Researcher: Which surface does the binder cover on this target, a PIN domain-containing protein from Hyphomicrobiales?

Modeller: A mostly helical face. T13, L14, P17, F25, I28, G29 and A71 form a largely apolar patch with F73 from a nearby loop. Around it lie one acidic residue, E26, and exposed backbone at D30, N33, T70 and G72.

Researcher: Here are the two chains, each numbered sequentially from its first residue.

Target: MRLLLDTHVAIWTLTAPSRVAPHVFESIGDADNTVLVSAVAVWEIAIKHRLGRPDGPPFSGNEAIGHFQTAGFSLLDVTAGHAAMVERLPPIHADPFDRLMLAQAIMENLQLVTYDRHLARYDVALLTWS

Starting nanobody: QVQLQESGGGLVQAGGSLRLSCATSTHISRLLVMAWFRQAPGKEREFVAVLLWRNDRTDYANSVKNRFTISRDNAKNTVYLQMNSLKPEDTAVYYCAARKSFLMSKDPEDYDNWGQGTQVTVSS

In silico complex, binder last:
């Protein structure tokens, strides 16, 4: 399988694995699966970490890159094509980080791993447990 | 609960070799990080080697680097420690440990699953 982790799942997998359902955690851990984290997720981490809120990411964007690579996750760049695809998404919600990762998942034929089952309203392959 | 069982310890002459085994009660891909620690009498447990299952990334204590090799066998649900060029200072009880994590650790307090240990004695 080719999995794209959303920002929360990427953070929880490293820092709070009990928040990830066992079957999802096992899929992420399976060496036969390709696991990707978008540059969009790194960007969201960097923004929120700098804000310093108590519920923000526990590491910087640069630290996140190192953690994801050490865990054996690949980083997925954002292309102009990914950005343009966002226009074709239905206007279901406004979160720009989610919408760009949804576009990437659709265009790259990735299964998006997320806690938000409402993303099933998009035409995207999901792995969720909500 | 994960059960870990070490075997393969014993008495060996300096310069000799041993292979330790750590059998698990769970398929090894579920135990994402596996490690070996050792404890000599009167000392604290010290890190020996660690393996991340997903990408076969390994790390070693400096004192055992290039002499010891951690490896795995998926079919047998087993992790190994190949110990070559053994020295008297390698004498200790060897423990295998596991954690469900994507991050390797050299800190014994980060591990919640431990075996009972196997004695390794290296004589001059």
């Amino acid at each position: 399988m080719r999995l794209l982790l959303d920002t929360h799942v990427a953070i929880w997998t490293l820092t709070a694995p009990s928040r990830v359902a066992p079957h999802v955690f096992e899929s992420i851990g399976d060496a036969d699966n390709t696991v990707l984290v978008s540059a969009v997720a790194v960007w969201e981490i960097a923004i929120k970490h700098r804000l310093g809120r108590p519920d923000g990411p526990p590491f910087s964007g640069n630290e996140a890159i190192g953690h994801f690579q050490t865990a054996g996750f690949s980083l997925l760049d954002v292309t102009a094509g990914h950005a343009a695809m966002v226009e074709r998404l239905p206007p279901i919600h406004a979160d720009p980080f989610d919408r760009l990762m949804l576009a990437q998942a659709i265009m790259e034929n990735l299964q998006l791993v997320t806690y938000d089952r409402h993303l099933a309203r998009y035409d995207v392959a999901l792995l969720t447990w909500s | 609960q994960v059960q870990l069982q070490e075997s393969g310890g014993g008495l060996v002459q300096a310069g000799g070799s041993l292979r330790l085994s750590c059998a698990t009660s769970t398929h090894i891909s579920r135990l994402l990080v596996m490690a070996w620690f050792r404890q000599a009498p009167g000392k604290e447990r010290e890190f020996v080697a660690v393996l991340l299952w997903r990408n076969d990334r390994t790390d070693y204590a400096n004192s055992v680097k290039n002499r010891f090799t951690i490896s795995r066998d998926n079919a047998k649900n087993t992790v190994y420690l190949q110990m070559n060029s053994l020295k008297p200072e390698d004498t200790a009880v060897y423990y295998c440990a596991a954690r469900k994590s994507f991050l390797m650790s050299k800190d014994p307090e980060d591990y919640d699953n431990w075996g009972q240990g196997t004695q390794v004695t290296v004589s001059s």

Modeller: In the starting model, the nanobody's F102, in CDR3, fills the apolar patch. R54, in CDR2, reaches the exposed backbone, and R30, in CDR1, pairs with E26. The structures and the outcomes alike are model predictions, and no experiment has tested any of them.

Researcher: Start with F102H. F102 touches the target's T13, F25, I28, G29, A71 and F73. What is the impact on predicted binding strength?

Modeller: Predicted binding strength decreases sharply, so the starting design remains the running best. The model finds no reliable placement for H102, so no new contacts can be read. A likely reason is that imidazole is more polar than phenyl and suits an apolar patch less well.

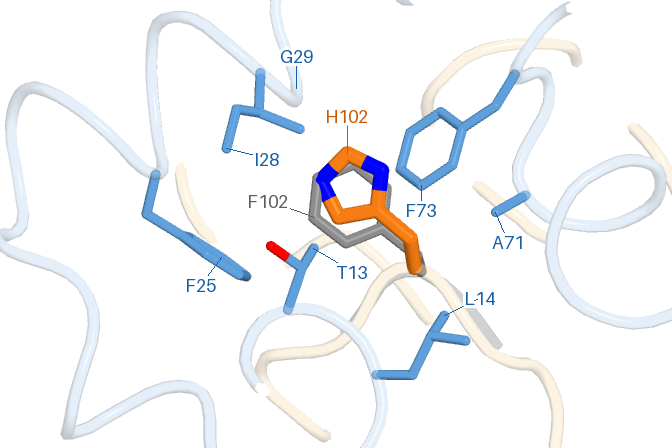
Close-up of F102H, with the old side chain in gray, the new one in orange and target residues including F25, I28, A71 and F73 in blue. Each close-up shows one of several predicted models, with close polar atoms joined by dashes; the text goes by what most predictions agree on, which may be fewer bonds.

Researcher: Next, R30S+R54L. R30 forms a salt bridge with the target's E26, while R54 hydrogen-bonds to the backbone of D30, N33 and G72 and lies against V35. Does this pair compromise binding?

Modeller: Yes, predicted binding is badly compromised, and the variant is dropped. Neither new side chain is placed with confidence. Both edits remove a positive charge, and neither S nor L can restore it, which probably matters here. The pair can't show which loss costs more.

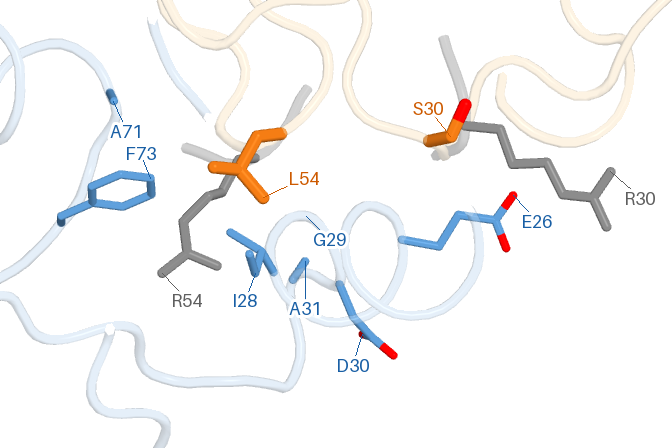
Close-up of R30S+R54L, with the target's E26, D30, A71 and F73 among the residues drawn.

Researcher: Then take R30 alone, as R30H. How would you characterise its effect on binding?

Modeller: Neutral: predicted binding is about unaltered, and the running best keeps R30. H30 only grazes the target's G29 and D30, the contact with E26 goes, and R54 loses its bond to D30's backbone. The salt bridge therefore seems to contribute little to the predicted ranking.

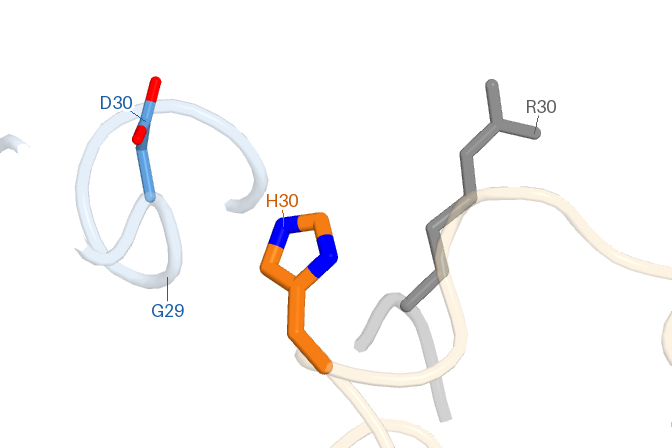
Close-up of R30H, the old binder laid onto the new pose, beside the target's G29 and D30.

Researcher: Back to position 102 with F102D, which puts an acid where F102 meets T13, F25, I28, G29, A71 and F73. What happens to binding strength?

Modeller: It decreases in the prediction, and F102 stays. The pose of D102 is too uncertain to yield contacts. A charged carboxylate is probably costly to bury among apolar side chains such as F25 and F73.

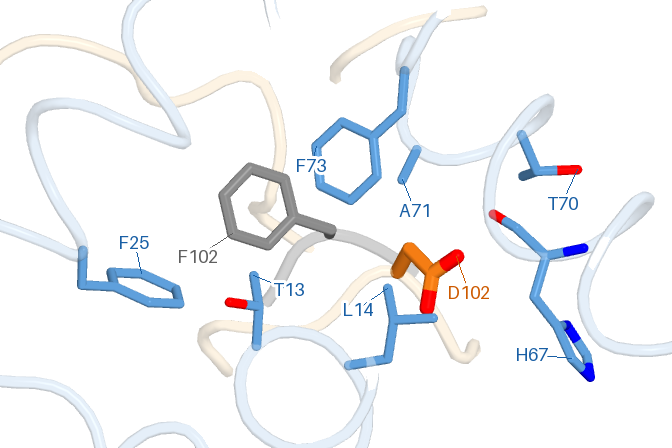
Close-up of F102D, with the target's L14, F25, A71 and F73 among the residues drawn.

Researcher: What about L32I+L52M+F102I? L32, in CDR1, touches the target's F25 and G29; L52, in CDR2, touches A71; F102 covers the central patch. Is binding compromised?

Modeller: Yes, the variant is predicted to bind less well and isn't carried forward. None of the three new side chains has a dependable position. All the edits keep an apolar residue, so greasiness alone doesn't appear to be enough. Losing the aromatic ring at 102 may contribute, but the bundle can't prove it.

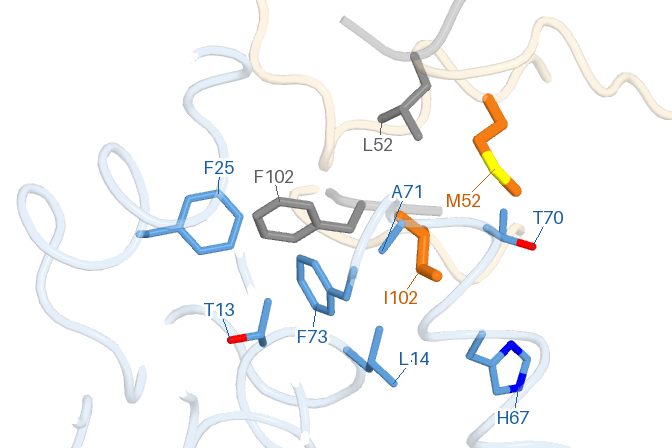
Close-up of L52M and F102I, with the target's F25, T70, A71 and F73 among the residues drawn.

Researcher: Now L32Q+L103R. L32 touches F25 and G29, and L103, in CDR3, touches L14. Characterise the effect.

Modeller: Favourable: predicted binding improves, and both edits enter the running best. Q32 still covers F25 but leaves G29. R103 keeps L14 and adds contact and a hydrogen bond with the target's H67. F102 gains a backbone-to-backbone hydrogen bond with T13, though it loses A71. The longer, polar R103 plausibly helps by reaching H67, but the two edits came together and can't be credited separately.

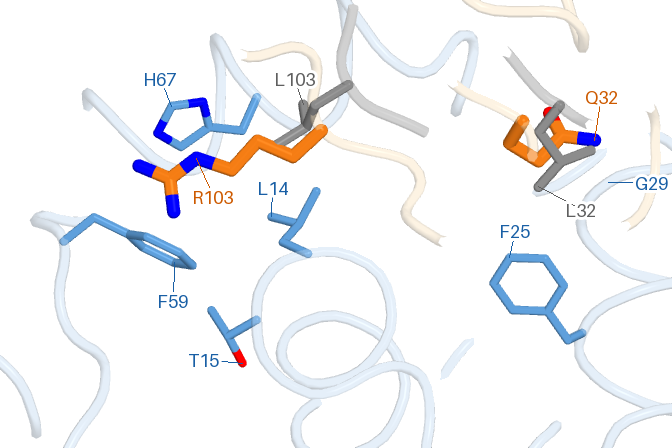
Close-up of L32Q+L103R, with the target's L14, F25, G29 and H67 among the residues drawn.

Researcher: On that background, try R57E+S101Y+F102L. R57, in CDR2, touches T70; S101, in CDR3, makes only light contact with T13, L14, P17 and F25; F102 fills the patch and bonds to T13 through its backbone. What is the impact on binding strength?

Modeller: A large predicted decrease, so all three edits are discarded. The model gives no trustworthy placement for any of them. The bundle reverses a charge at 57, adds bulk at 101 and removes a ring at 102. Any of these could hurt, and nothing here separates them.

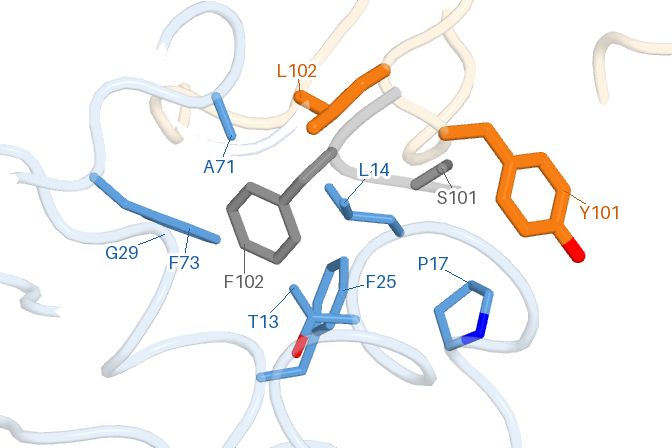
Close-up of S101Y+F102L, with the target's T13, P17, F25 and F73 among the residues drawn.

Researcher: K100, also in CDR3, lies against the target's F25. Does K100Y compromise binding?

Modeller: Yes, predicted binding is weaker, and K100 is retained. Yet Y100 touches both P17 and F25, one residue more than K100 did, so the contacts don't explain the result. Loss of the positive charge is one possible reason.

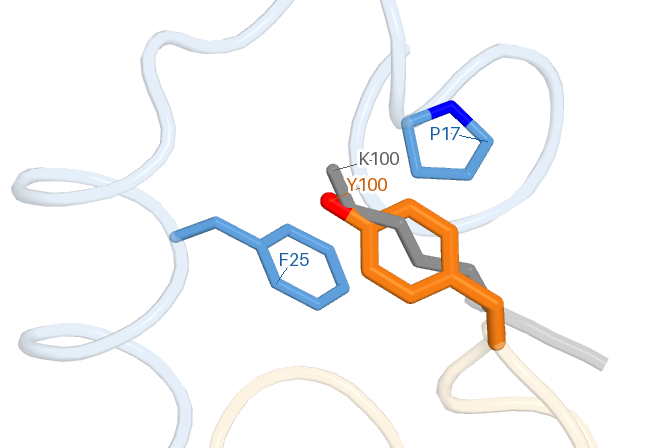
Close-up of K100Y beside the target's P17 and F25.

Researcher: Let's isolate R54 with R54G. In the running best it hydrogen-bonds to the backbone of I28, D30 and N33 and lies against G29 and V35. How does its removal affect binding?

Modeller: Unfavourable: predicted binding suffers heavily, and R54 stays. No confident arrangement emerges around G54. With no side chain, G can't make the hydrogen bonds that R54 makes to the target's backbone, which is the likeliest cause.

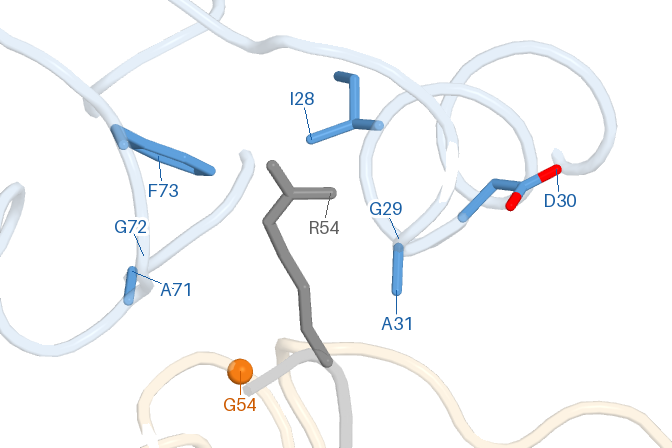
Close-up of R54G, with the target's I28, D30, A71 and F73 among the residues drawn.

Researcher: S101 has only light contact with T13, L14, P17 and F25. What does S101M do to binding strength?

Modeller: It increases in the prediction, and M101 joins the running best. M101 settles against the target's L14, T15 and P17, and the neighbouring R103 gains a hydrogen bond to L14's backbone. A longer, apolar side chain probably covers this edge of the patch better than a small, polar S.

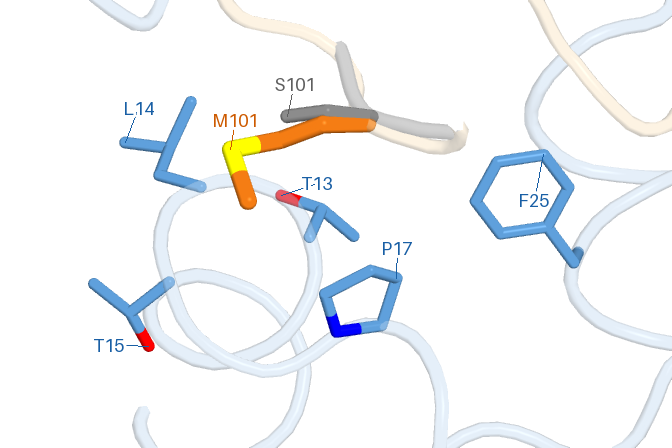
Close-up of S101M, with the target's T13, L14, T15, P17 and F25.

Researcher: F102Y keeps the ring and adds a hydroxyl. F102 currently touches T13, F25, I28, G29 and F73, with its backbone bonded to T13. Is binding compromised?

Modeller: Yes, severely in the prediction, so F102 remains. Y102 has no reliable pose. The added polar group is probably unwelcome in such an apolar setting, even with the aromatic ring kept.

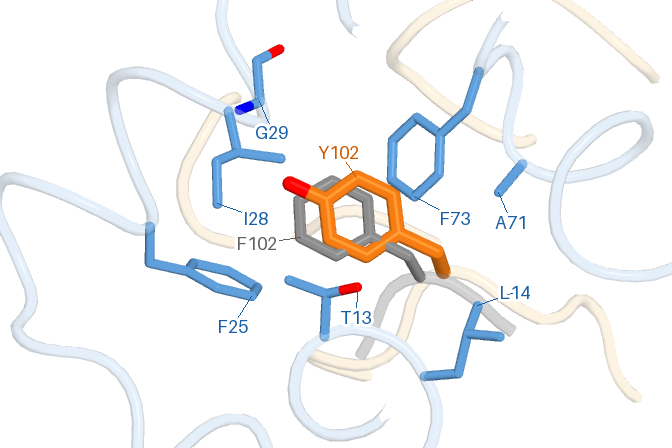
Close-up of F102Y, with the target's T13, F25, I28 and F73 among the residues drawn.

Researcher: Next is W53Y+R99V+K100R. W53, in CDR2, and R99, in CDR3, have no lasting contact with the target, while K100 touches F25. Characterise this one.

Modeller: Favourable: predicted binding improves, and all three edits are carried forward. Y53 and V99 still make no steady contact. R100 touches P17 and F25 and hydrogen-bonds to the backbone of P17 and V20. R54 gains a bond to A71's backbone but leaves V35, and M101 leaves T15. R100's new hydrogen bonds are a plausible source of the gain, but the edits at 53 and 99 can't be ruled out.

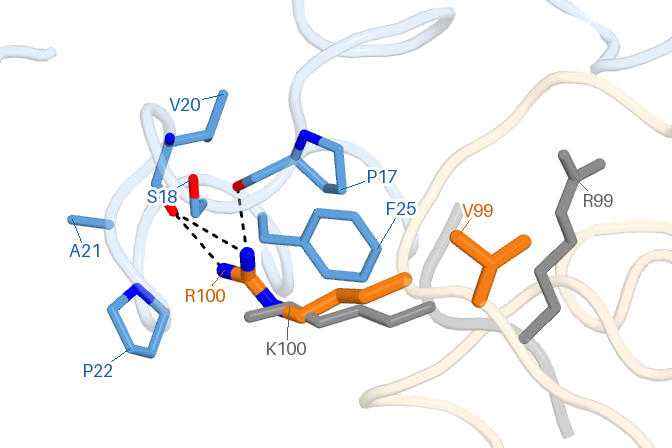
Close-up of R99V+K100R, with the target's P17, V20 and F25 among the residues drawn.

Researcher: Now R54K+R100G+M101T. R54 bonds to the backbone of I28, N33, A71 and G72 and touches G29 and F73; R100 has the contacts you just described; M101 touches P17. What is the impact on binding strength?

Modeller: A predicted decrease, so the running best is unchanged. K54 still bonds to the backbone of I28, D30 and N33, and T101 bonds to T13's backbone. Q32 and N55 also pick up contacts, with G29 and G72. But G100 only brushes P17 and F25, and R103 loses its bond to L14 and its contact with H67. The loss of R100's side chain may weigh most, though the bundle leaves that open.

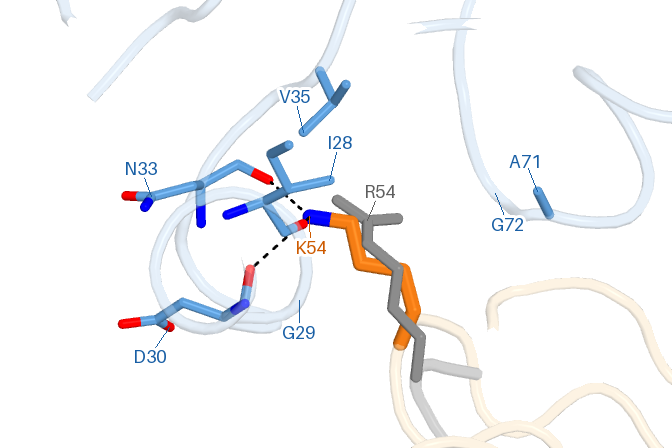
Close-up of R54K, with the target's I28, D30, N33 and A71 among the residues drawn.

Researcher: F102W offers a larger aromatic ring at the central patch. Does it compromise binding?

Modeller: Yes, predicted binding is weaker, and F102 stays. W102 touches the same target residues, T13, F25, I28, G29 and F73, and keeps the backbone bond to T13. What disappears is R100's hydrogen bonding to P17 and V20. The bulkier ring perhaps disturbs its neighbour.

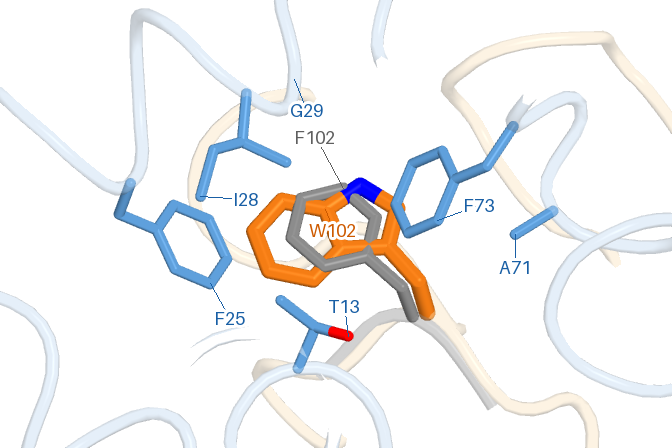
Close-up of F102W, with the target's T13, F25, I28, G29, A71 and F73.

Researcher: Combine that edit with the loss of R100's side chain: R100G+F102W. R100 bonds to P17 and V20, and F102 fills the patch. How is binding affected?

Modeller: Unfavourable: predicted binding suffers greatly, and neither edit is kept. W102 again reproduces F102's contacts, but G100 hardly meets P17 and F25, and R54 leaves G29. G lacks the side chain needed for R100's hydrogen bonds, a likely part of the cost.

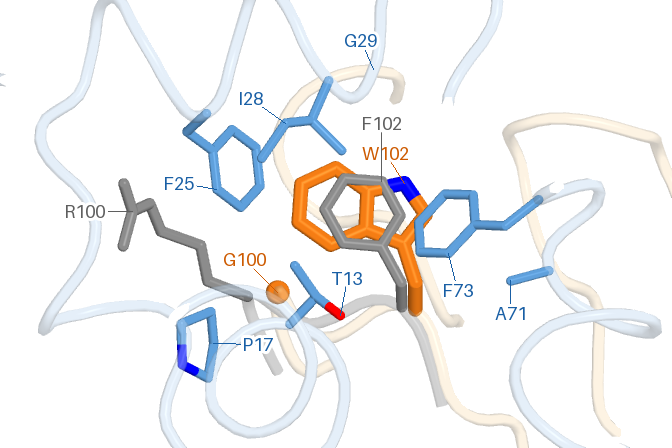
Close-up of R100G+F102W, with the target's T13, P17, F25 and F73 among the residues drawn.

Researcher: Try L52P+R100T+M101T. L52 touches A71, R100 holds P17, V20 and F25, and M101 touches P17. What happens to binding strength?

Modeller: It drops sharply in the prediction, and the running best stands. P52 only skims T70, and T100 only skims P17 and F25. T101 does reach L14 and P17. R54 gains V35 but loses its bond to A71, while R103 loses its bond to L14. The short, uncharged T100 probably can't replace R100, but the three effects remain entangled.

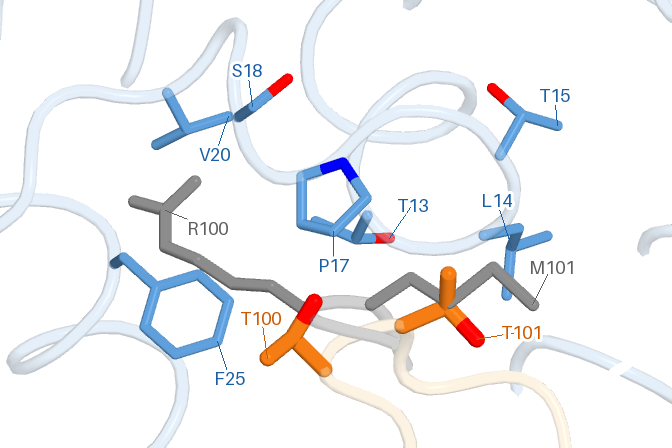
Close-up of R100T+M101T, with the target's L14, P17, V20 and F25 among the residues drawn.

Researcher: Last, R57K. R57 touches the target's T70. Is binding compromised?

Modeller: No, predicted binding is strengthened, and K57 enters the running best. Oddly, its contact with T70 is lighter than R57's. Positive charge is conserved, but the contacts don't explain the improvement.

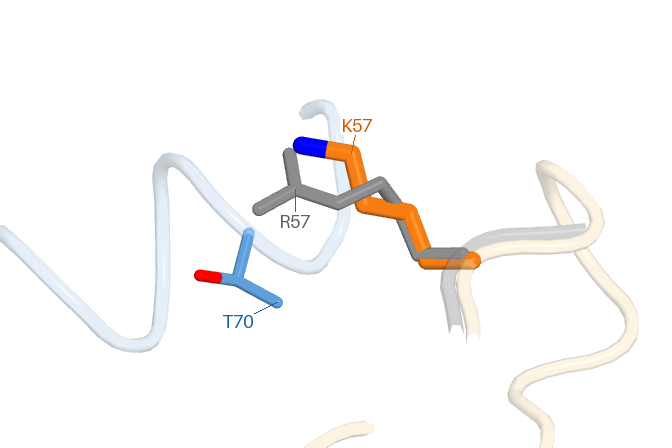
Close-up of R57K beside the target's T70.

Researcher: So which design finishes best?

Modeller: The one carrying L32Q, W53Y, R57K, R99V, K100R, S101M and L103R. It is predicted to be far better than the starting design, with a confidently modelled interface.

Final nanobody: QVQLQESGGGLVQAGGSLRLSCATSTHISRLQVMAWFRQAPGKEREFVAVLLYRNDKTDYANSVKNRFTISRDNAKNTVYLQMNSLKPEDTAVYYCAAVRMFRMSKDPEDYDNWGQGTQVTVSS

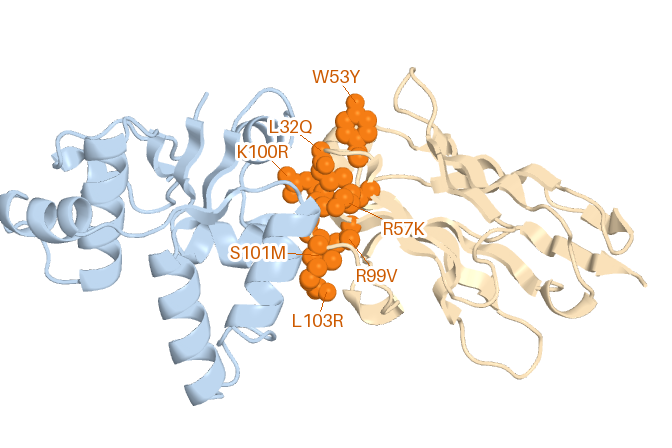
The whole final complex, with the target in pale blue, the binder in pale orange and the side chains that differ from the start as orange spheres.

Researcher: What does this target want from a binder?

Modeller: The predictions favor F at 102, against the patch formed by T13, F25, I28, G29 and F73. H, D, Y and W each do worse there alone, and I and L do worse within bundles. Avoid polar or charged groups there, and don't assume a bigger ring helps.

At 54, they favor a long, positively charged side chain that can bond to exposed backbone around I28, N33, A71 and G72. G alone is very costly; K keeps several bonds, but was tried only in a losing bundle.

Researcher: And the rest of CDR3?

Modeller: M at 101 beats S, covering the edge near L14 and P17. R at 100 looks useful for reaching P17 and V20, though it arrived with two other edits; Y is worse than K there, and G and T appear only in losing bundles. R at 103 can engage L14 and H67, but its benefit is tied to Q32.

Researcher: Which positions are less certain?

Modeller: At 57, K is favored over R for no visible reason, and E was tried only in a losing bundle. At 30, R and H are nearly equal, so pairing with E26 looks optional. L52 sits against A71, and its replacements M and P were never tested alone. N55 bonds to T70's backbone but was never varied, so its importance is unknown.